Redesigning an Antibody Fv against an Actinomycete Response Regulator

Target, a response regulator transcription factor from Actinomycetes (the sequence may be one domain of it): MEHLDSGGGLGLSTRDLAVLGMLASGADIAQIASALNYSGRTIKNIIHGITNTLGVNNRTQAVAYVVRAGLL

Starting binder, an antibody Fv made of a heavy and a light variable domain: VH: QVHLQQSGAELLRPGTSVKMSCKASGYTHPTYLMGWTKQRPGHGLEWIGDILASEDYTNYNEKFKGKATLTADKSSSTAYMQFSSLTSEDSAIYYCARTEHDLEKNEKKIYWGQGTSVTVSS VL: DIILTQDELSNPVTSGESVSISCRSSKSVVSRIGKNVLNWFLQRPGQSPQLLIYLASKRASGVSDRFSGSGSGTDFTLEISRVKAEDVGVYYCQQVRELPVTFGGGTKLEIK

Response regulators of this kind typically bind DNA to control genes. Binder residues carry the prefix H: (heavy chain) or L: (light chain), target residues carry none, and numbering runs sequentially along each chain. All structures and binding effects described here are computed by models, and none is measured.

The site combines helical residues, among them L10, L17, L54, T60, A64, V67 and R68, with loop residues such as G26, G55, G70 and L72. Much of it is nonpolar, with small residues (G21, A24, S25, A64) between larger ones, while R59 and R68 add positive charge. In the starting design, H:D50 forms a salt bridge with R68 and H:E55 one with R59. H:L52 and H:Y57 cover the helix around A64, and CDR-H3 reaches towards G70 and L72. The light chain adds L:R32 beside L54, L:I33 and L:K35 against L71, and L:V96 and L:L99 against R68. This is the first working design. Each variant below is compared with the working design of its moment and replaces it only if it is predicted to bind better.

1. The first variant carries H:T31→Y + H:D50→N, and it is expected to be a much weaker binder, so the working design stays. H:T31, in CDR-H1, rests on A24 and its side chain hydrogen-bonds to the backbone of A24 and G26. H:D50, in CDR-H2, holds the salt bridge with R68. The model gives no reliable placement for either new residue. A likely factor is charge, since asparagine is neutral and cannot replace the salt bridge, but the bulkier tyrosine changes at the same time.

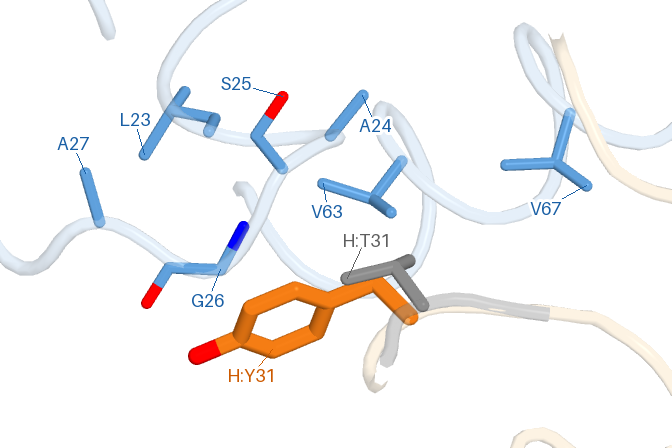
Close-up of H:T31→Y laid onto the earlier design's pose, near target residues A24, S25, G26 and V67; the old side chain is gray, the new one orange and the target blue. These views use one predicted model apiece and draw its polar contacts as dashes; the text counts only contacts that most of the models share.

2. Two CDR-H2 swaps come next, H:L52→R + H:Y57→T, and the variant is inferior by the score and is not carried forward. H:L52 covers V63 and A64; the arginine keeps V63 and hydrogen-bonds to the backbone of A24, but leaves A64. H:Y57 lies across T60, Q61 and A64, whereas threonine only grazes the first two. The salt bridge from H:E55 to R59 also disappears. Threonine probably offers too little surface to replace the tyrosine ring, though the pair cannot be separated.

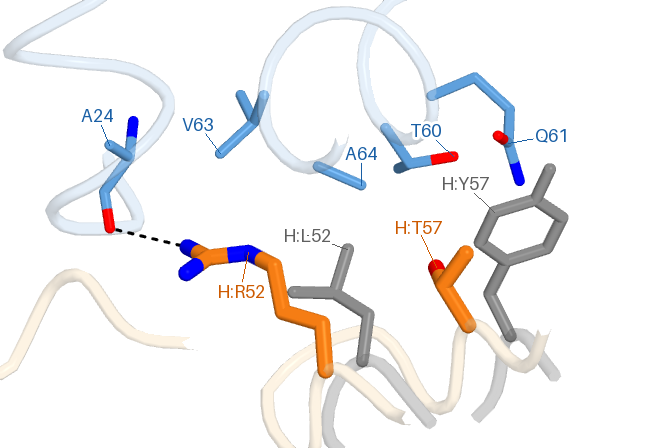
Close-up of H:L52→R and H:Y57→T, with target residues A24, T60, Q61, V63 and A64.

3. With H:Y32→H + H:L52→A, the variant is predicted to bind far less well, and the working design is unchanged. H:Y32, in CDR-H1, has only marginal contact with V67, and histidine has the same. At H:L52 the change is clearer: alanine makes no lasting contact where leucine covered V63 and A64. The short side chain plausibly leaves that nonpolar surface open. Contacts from H:N106 to L72 and from L:L55 to L71 are lost as well.

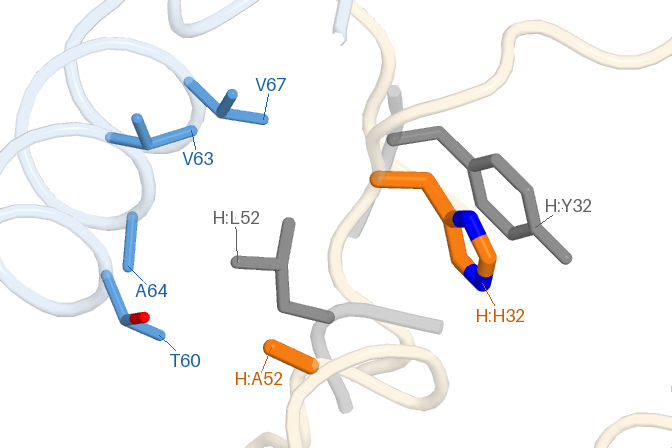
Close-up of H:L52→A and H:Y32→H, with target residues T60, V63, A64 and V67.

4. The light chain is changed by L:I33→S + L:V96→W, giving what is expected to be a weaker binder, so the working design stands. L:I33, in CDR-L1, sits against L71. Its serine replacement turns to L10 and hydrogen-bonds to the backbone of G9 and L10. L:V96, in CDR-L3, lies on R68, and tryptophan spreads over Y65, R68 and A69. The whole pose shifts, and the bonds from H:T31 to A24 and from H:E55 to R59 are lost. Serine's small polar side chain may suit the leucine surface poorly, but the shift blurs any single cause.

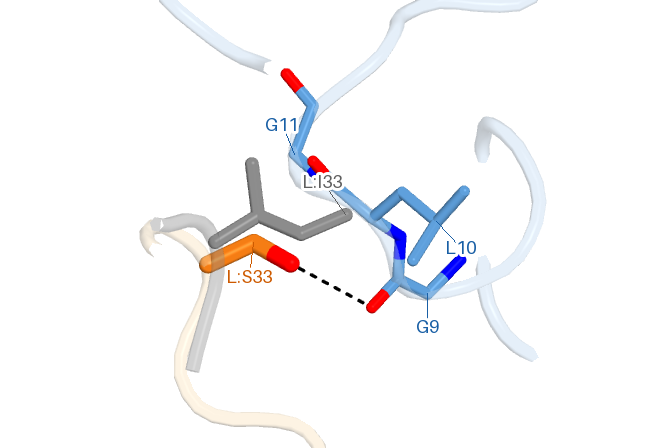
Close-up of L:I33→S, with the old binder laid onto the new pose and target residues G9, L10 and G11.

5. The swaps H:T31→V + H:L103→F produce a variant that is superior by the score and becomes the working design. Valine keeps the contact with A24 but gives up threonine's hydrogen bonds to the backbone of A24 and G26. In CDR-H3, H:L103 touches G21, S25 and L72; phenylalanine keeps G21 and L72, drops S25 and adds A24 and V66. The larger nonpolar ring probably fills this patch more fully, although the share due to each swap is unknown.

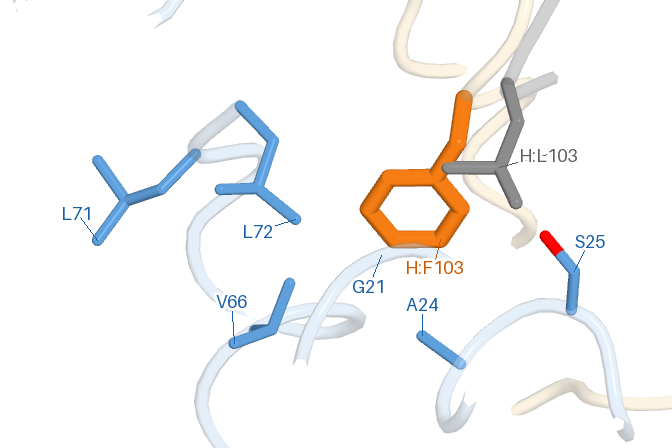
Close-up of H:L103→F, with target residues G21, A24, S25, V66, L71 and L72.

6. Two CDR-H1 swaps, H:H29→Q + H:L33→F, leave predicted binding about level, and the working design is kept. Histidine 29 lies against S25, a contact glutamine does not hold. Phenylalanine 33 covers A64, V67 and R68 just as leucine does. Elsewhere, H:H101 gains L71 while H:F103 loses L72. These small exchanges may roughly cancel.

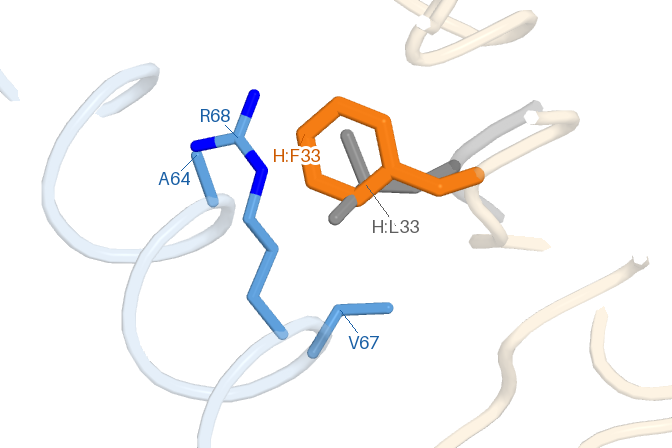
Close-up of H:L33→F, with target residues A64, V67 and R68.

7. In H:H29→V + H:E100→F, CDR-H1 and CDR-H3 each change once; the score hardly separates this variant from the working design, which remains in place. Valine, like glutamine before it, loses the contact with S25. H:E100 sits at the margin of the interface near V67, and phenylalanine stays just as marginal. A residue with so little contact probably has little influence, whatever its chemistry.

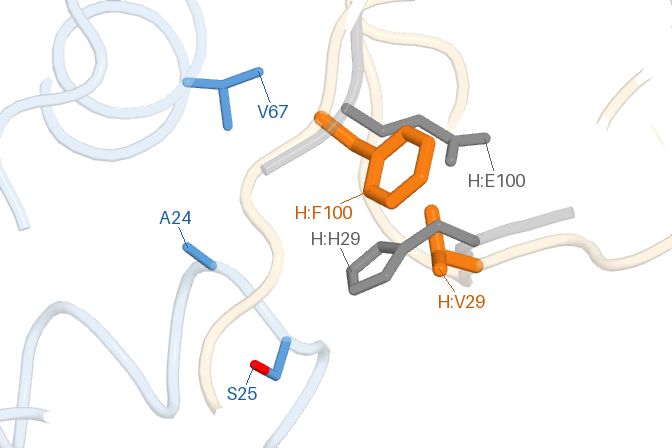
Close-up of H:H29→V and H:E100→F, with target residues A24, S25 and V67.

8. The pair H:E55→I + H:K108→W is predicted to improve binding and is carried forward. In CDR-H2, glutamate's salt bridge with R59 is given up, while isoleucine keeps T60 and adds V63. In CDR-H3, the lysine hydrogen-bonds to the backbone of R68; tryptophan bonds instead to the backbone of V67 and covers A69 and G70. H:H101 also gains V66. Added nonpolar surface on both loops may outweigh the lost charge pair, but the two swaps are not tested apart.

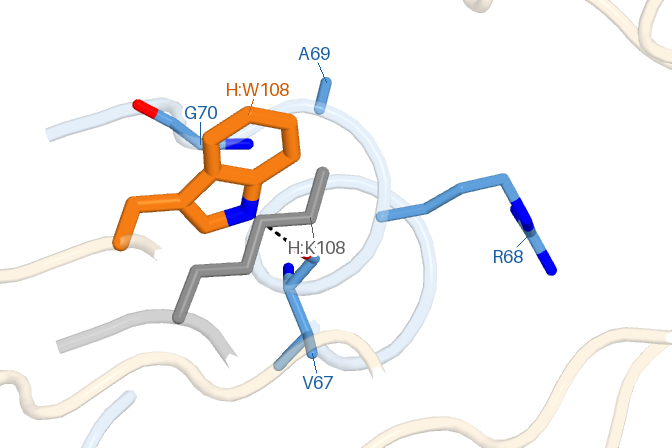
Close-up of H:K108→W, with target residues V67, R68, A69 and G70.

9. One swap in each chain, H:S54→N + L:K35→Q, yields an expected stronger binder, which becomes the working design. In CDR-H2, serine's hydrogen bond to the backbone of A24 gives way to asparagine's contact with S25. In CDR-L1, glutamine lies against L71 as lysine did. Removing a positive charge beside a leucine may help. Around them H:V31 gains G21, H:I55 exchanges T60 for A24, and H:H101 adds L71.

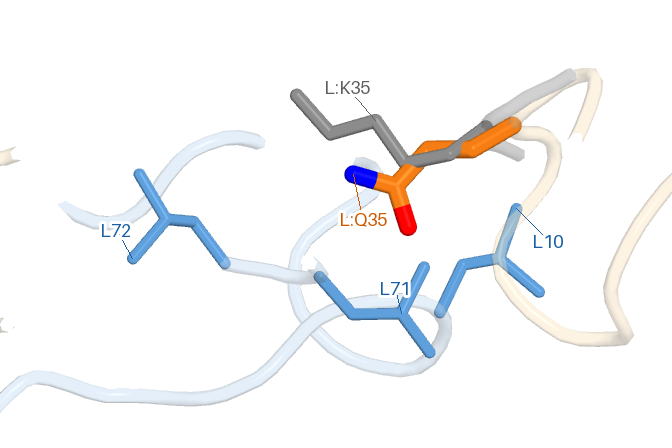
Close-up of L:K35→Q, with target residues L10, L71 and L72.

10. Tyrosine enters twice, as H:L52→Y + H:H101→Y, and the variant is inferior by the score, leaving the working design as it was. H:L52 now touches only A64; its tyrosine reaches A24, V63 and V67 and hydrogen-bonds to the backbone of A24. H:H101 contacts V66, V67, G70, L71 and L72 and bonds to the backbone of V66. Tyrosine keeps all but L72 and bonds to L71 instead. H:V31 loses G21 and H:N54 loses S25, yet the contacts as a whole do not explain the result.

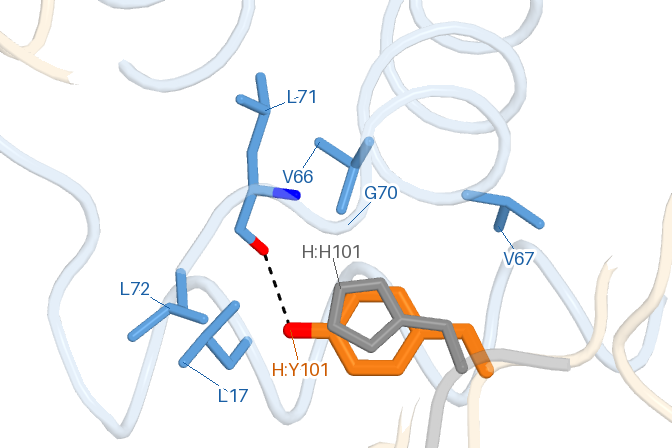
Close-up of H:H101→Y, with target residues L17, V66, V67, G70, L71 and L72.

11. The next variant joins H:N106→K + L:L99→F, and it is predicted to be a far weaker binder, so nothing is carried forward. H:N106, in CDR-H3, rests on L72, and L:L99, in CDR-L3, lies on R68. Neither replacement is placed reliably by the model. Lysine brings a positive charge to a leucine contact, which is a plausible cost, but phenylalanine's part cannot be judged.

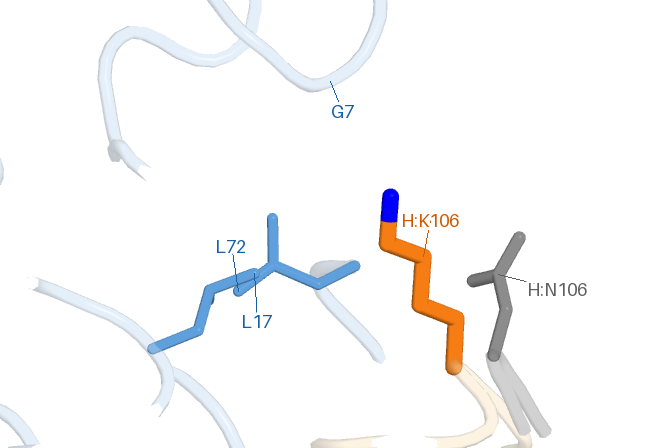
Close-up of H:N106→K, with target residues G7, L17 and L72.

12. Here H:Y57→S + L:R32→W alters both chains, and the computed binding falls sharply; the working design is retained. H:Y57 spans T60, Q61 and A64. L:R32, in CDR-L1, lies along L54 and hydrogen-bonds to the backbone of N52. The predicted positions of serine and tryptophan are both uncertain. Serine is far smaller than tyrosine and probably cannot cover the same surface, while the effect of tryptophan remains open.

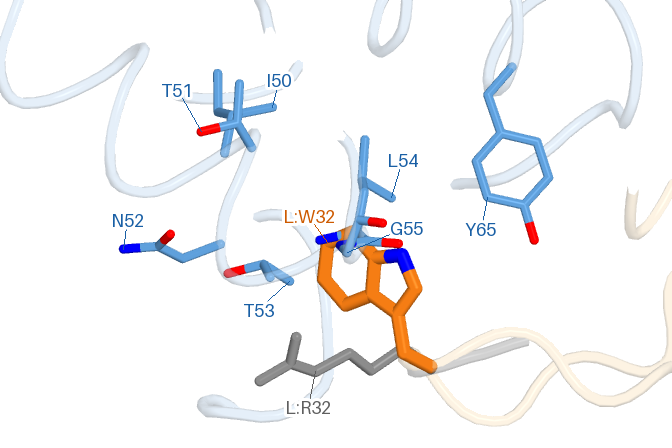
Close-up of L:R32→W laid onto the earlier design's pose, with target residues including N52, T53, L54, G55 and Y65.

13. For H:L33→Y + H:N59→D, the score is much lower and the working design does not change. Leucine 33 touches V67 and R68, and tyrosine keeps only V67. H:N59, in CDR-H2, stays at the edge of R68 as aspartate. H:Y57 gains a hydrogen bond to R68, but H:H101 loses V66, both the contact and the backbone bond. These changes do not clearly account for so large a drop.

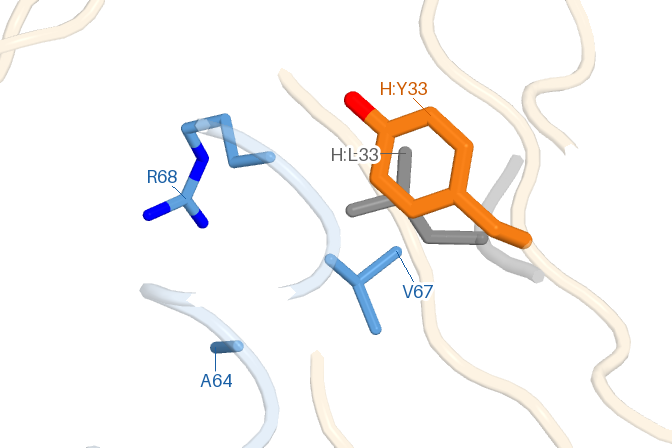
Close-up of H:L33→Y, with target residues A64, V67 and R68.

14. The swaps H:D50→K + L:S31→I give a variant expected to bind much more weakly, and it is set aside. H:D50 still pairs with R68, whereas L:S31, in CDR-L1, has only slight contact with Y65. The model settles on no dependable position for either replacement. Lysine would put a positive charge where a negative one meets arginine, so repulsion is a reasonable inference.

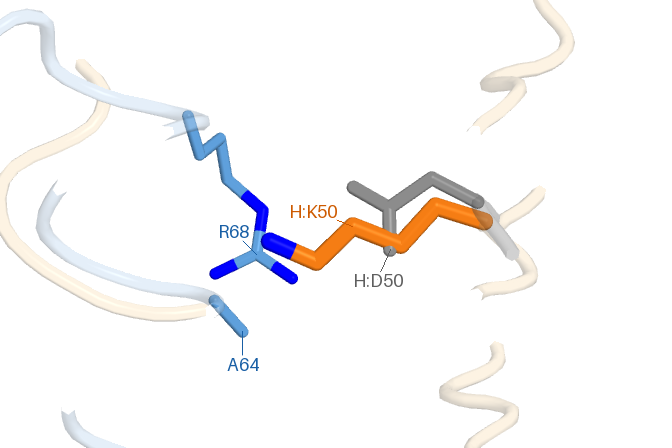
Close-up of H:D50→K laid onto the earlier design's pose, with target residues A64 and R68.

15. In H:L33→E + H:L52→F, a charge enters CDR-H1 and a ring enters CDR-H2; the variant is a weaker binder by prediction and the working design holds. Glutamate 33 loses R68 and keeps only a trace of V67. Phenylalanine 52 keeps A64 and adds V67 and R68. H:V31 loses both G21 and A24. A charged group is probably a poor match for V67, though the second swap may also contribute.

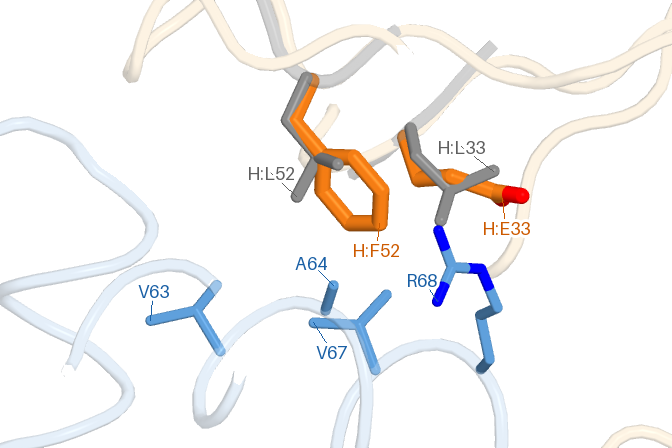
Close-up of H:L52→F and H:L33→E, with target residues V63, A64, V67 and R68.

16. Two nonpolar exchanges, H:V31→I + H:F103→V, make a variant that is far inferior by the score and is not adopted. Isoleucine keeps valine's contacts with G21 and A24. H:F103 reaches L17, L20, G21, V66 and L72, but valine holds only L17. The smaller side chain probably leaves much of this patch uncovered. H:W108 also loses R68, and L:R32 loses its bond to N52.

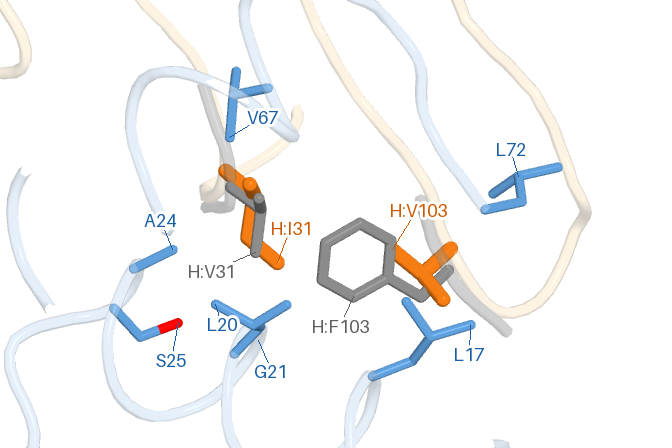
Close-up of H:V31→I and H:F103→V, with target residues L17, L20, G21, A24, S25, V67 and L72.

17. CDR-H2 takes two aromatic residues in H:L52→F + H:Y57→W, and predicted binding is much poorer, so the working design persists. Phenylalanine again covers A64, V67 and R68, and tryptophan keeps tyrosine's contacts with T60, Q61 and A64. Losses lie elsewhere: H:V31 leaves G21, H:N54 leaves S25, and H:H101 drops its bond to V66. The extra bulk may disturb neighboring loops, but the contacts do not prove it.

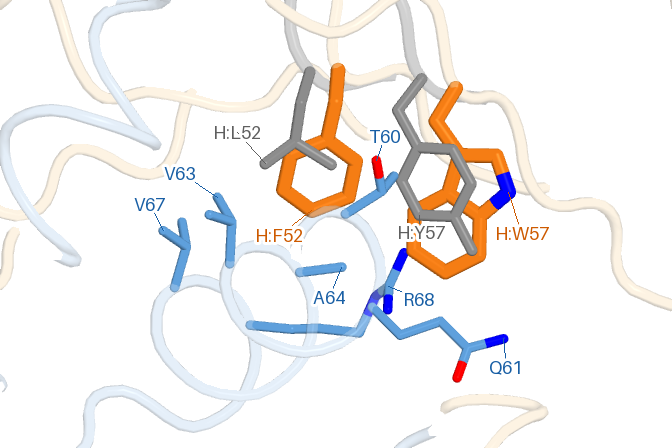
Close-up of H:Y57→W and H:L52→F, with target residues T60, Q61, V63, A64, V67 and R68.

18. The variant H:L52→A + L:I33→R is expected to be a far weaker binder, and the working design is again unchanged. Alanine 52 has no stable contact, while leucine covers A64. L:I33 now lies among L10, G11 and T53; arginine keeps L10 and T53 and hydrogen-bonds to the backbone of L10 and L72. Even with these bonds, H:N54 loses S25 and L:R32 loses L54. Alanine's small size is a likely part of the cost, and arginine's share is unresolved.

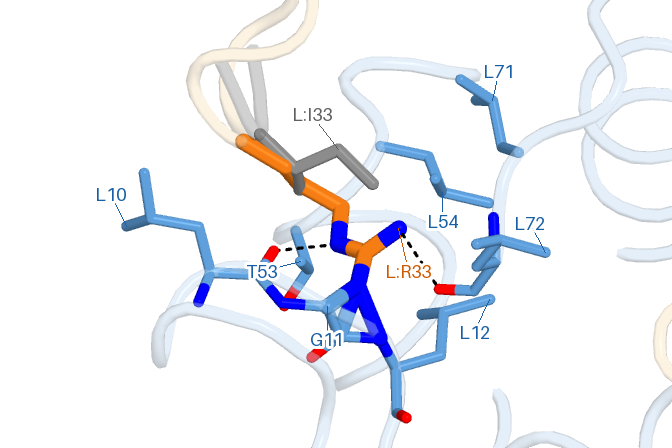
Close-up of L:I33→R, with target residues L10, G11, L12, T53, L54, L71 and L72.

The best design overall is the one reached in variant 9. It differs from the start by H:T31→V, H:S54→N, H:E55→I, H:L103→F, H:K108→W and L:K35→Q, and it is predicted to bind far better than the starting design.

Final binder, heavy and light variable domains: VH: QVHLQQSGAELLRPGTSVKMSCKASGYTHPVYLMGWTKQRPGHGLEWIGDILANIDYTNYNEKFKGKATLTADKSSSTAYMQFSSLTSEDSAIYYCARTEHDFEKNEWKIYWGQGTSVTVSS VL: DIILTQDELSNPVTSGESVSISCRSSKSVVSRIGQNVLNWFLQRPGQSPQLLIYLASKRASGVSDRFSGSGSGTDFTLEISRVKAEDVGVYYCQQVRELPVTFGGGTKLEIK

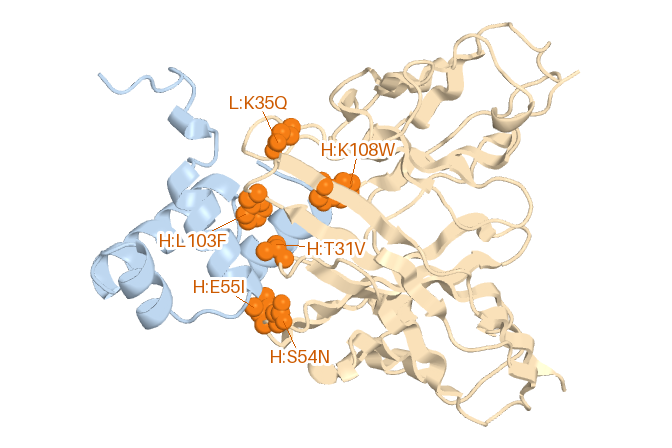
The whole final complex, with the target pale blue, the binder pale orange and the side chains that differ from the start shown as orange spheres.

Taken together, the predictions favor a binder that covers the nonpolar surface broadly and keeps one well-placed negative charge. That charge is H:D50, opposite R68. Neutral and positive replacements both accompany large predicted losses, though always beside a second swap. The salt bridge from H:E55 to R59 seems less essential, because isoleucine appears there in an improved variant.

In CDR-H3, position 103 favors a large nonpolar side chain against G21, V66 and L72: phenylalanine arrives with a gain, and valine with a large loss. Tryptophan at 108 also arrives with a gain, over A69 and G70. Position 31 accepts valine beside A24, while tyrosine and isoleucine both occur in much weaker variants by prediction, so extra size there looks risky.

In CDR-H2, leucine at 52 and tyrosine at 57 are best kept. Smaller, larger and charged replacements at 52 all fall in variants predicted to be weaker, some despite added contacts, and threonine, serine and tryptophan do no better at 57. Leucine at 33 tolerates phenylalanine, but tyrosine and glutamate come with losses. Position 29 appears permissive.

On the light chain, isoleucine at 33 is favored over serine or arginine, and glutamine suits position 35 beside L71. L:R32 and H:N106 are safest unchanged, on the evidence of one paired variant each. What to avoid, then, is losing the charge partner of R68, shrinking the side chains that cover A64 and L72, and assuming that more contacts mean a better predicted score. Since every variant changes two residues, these preferences remain provisional.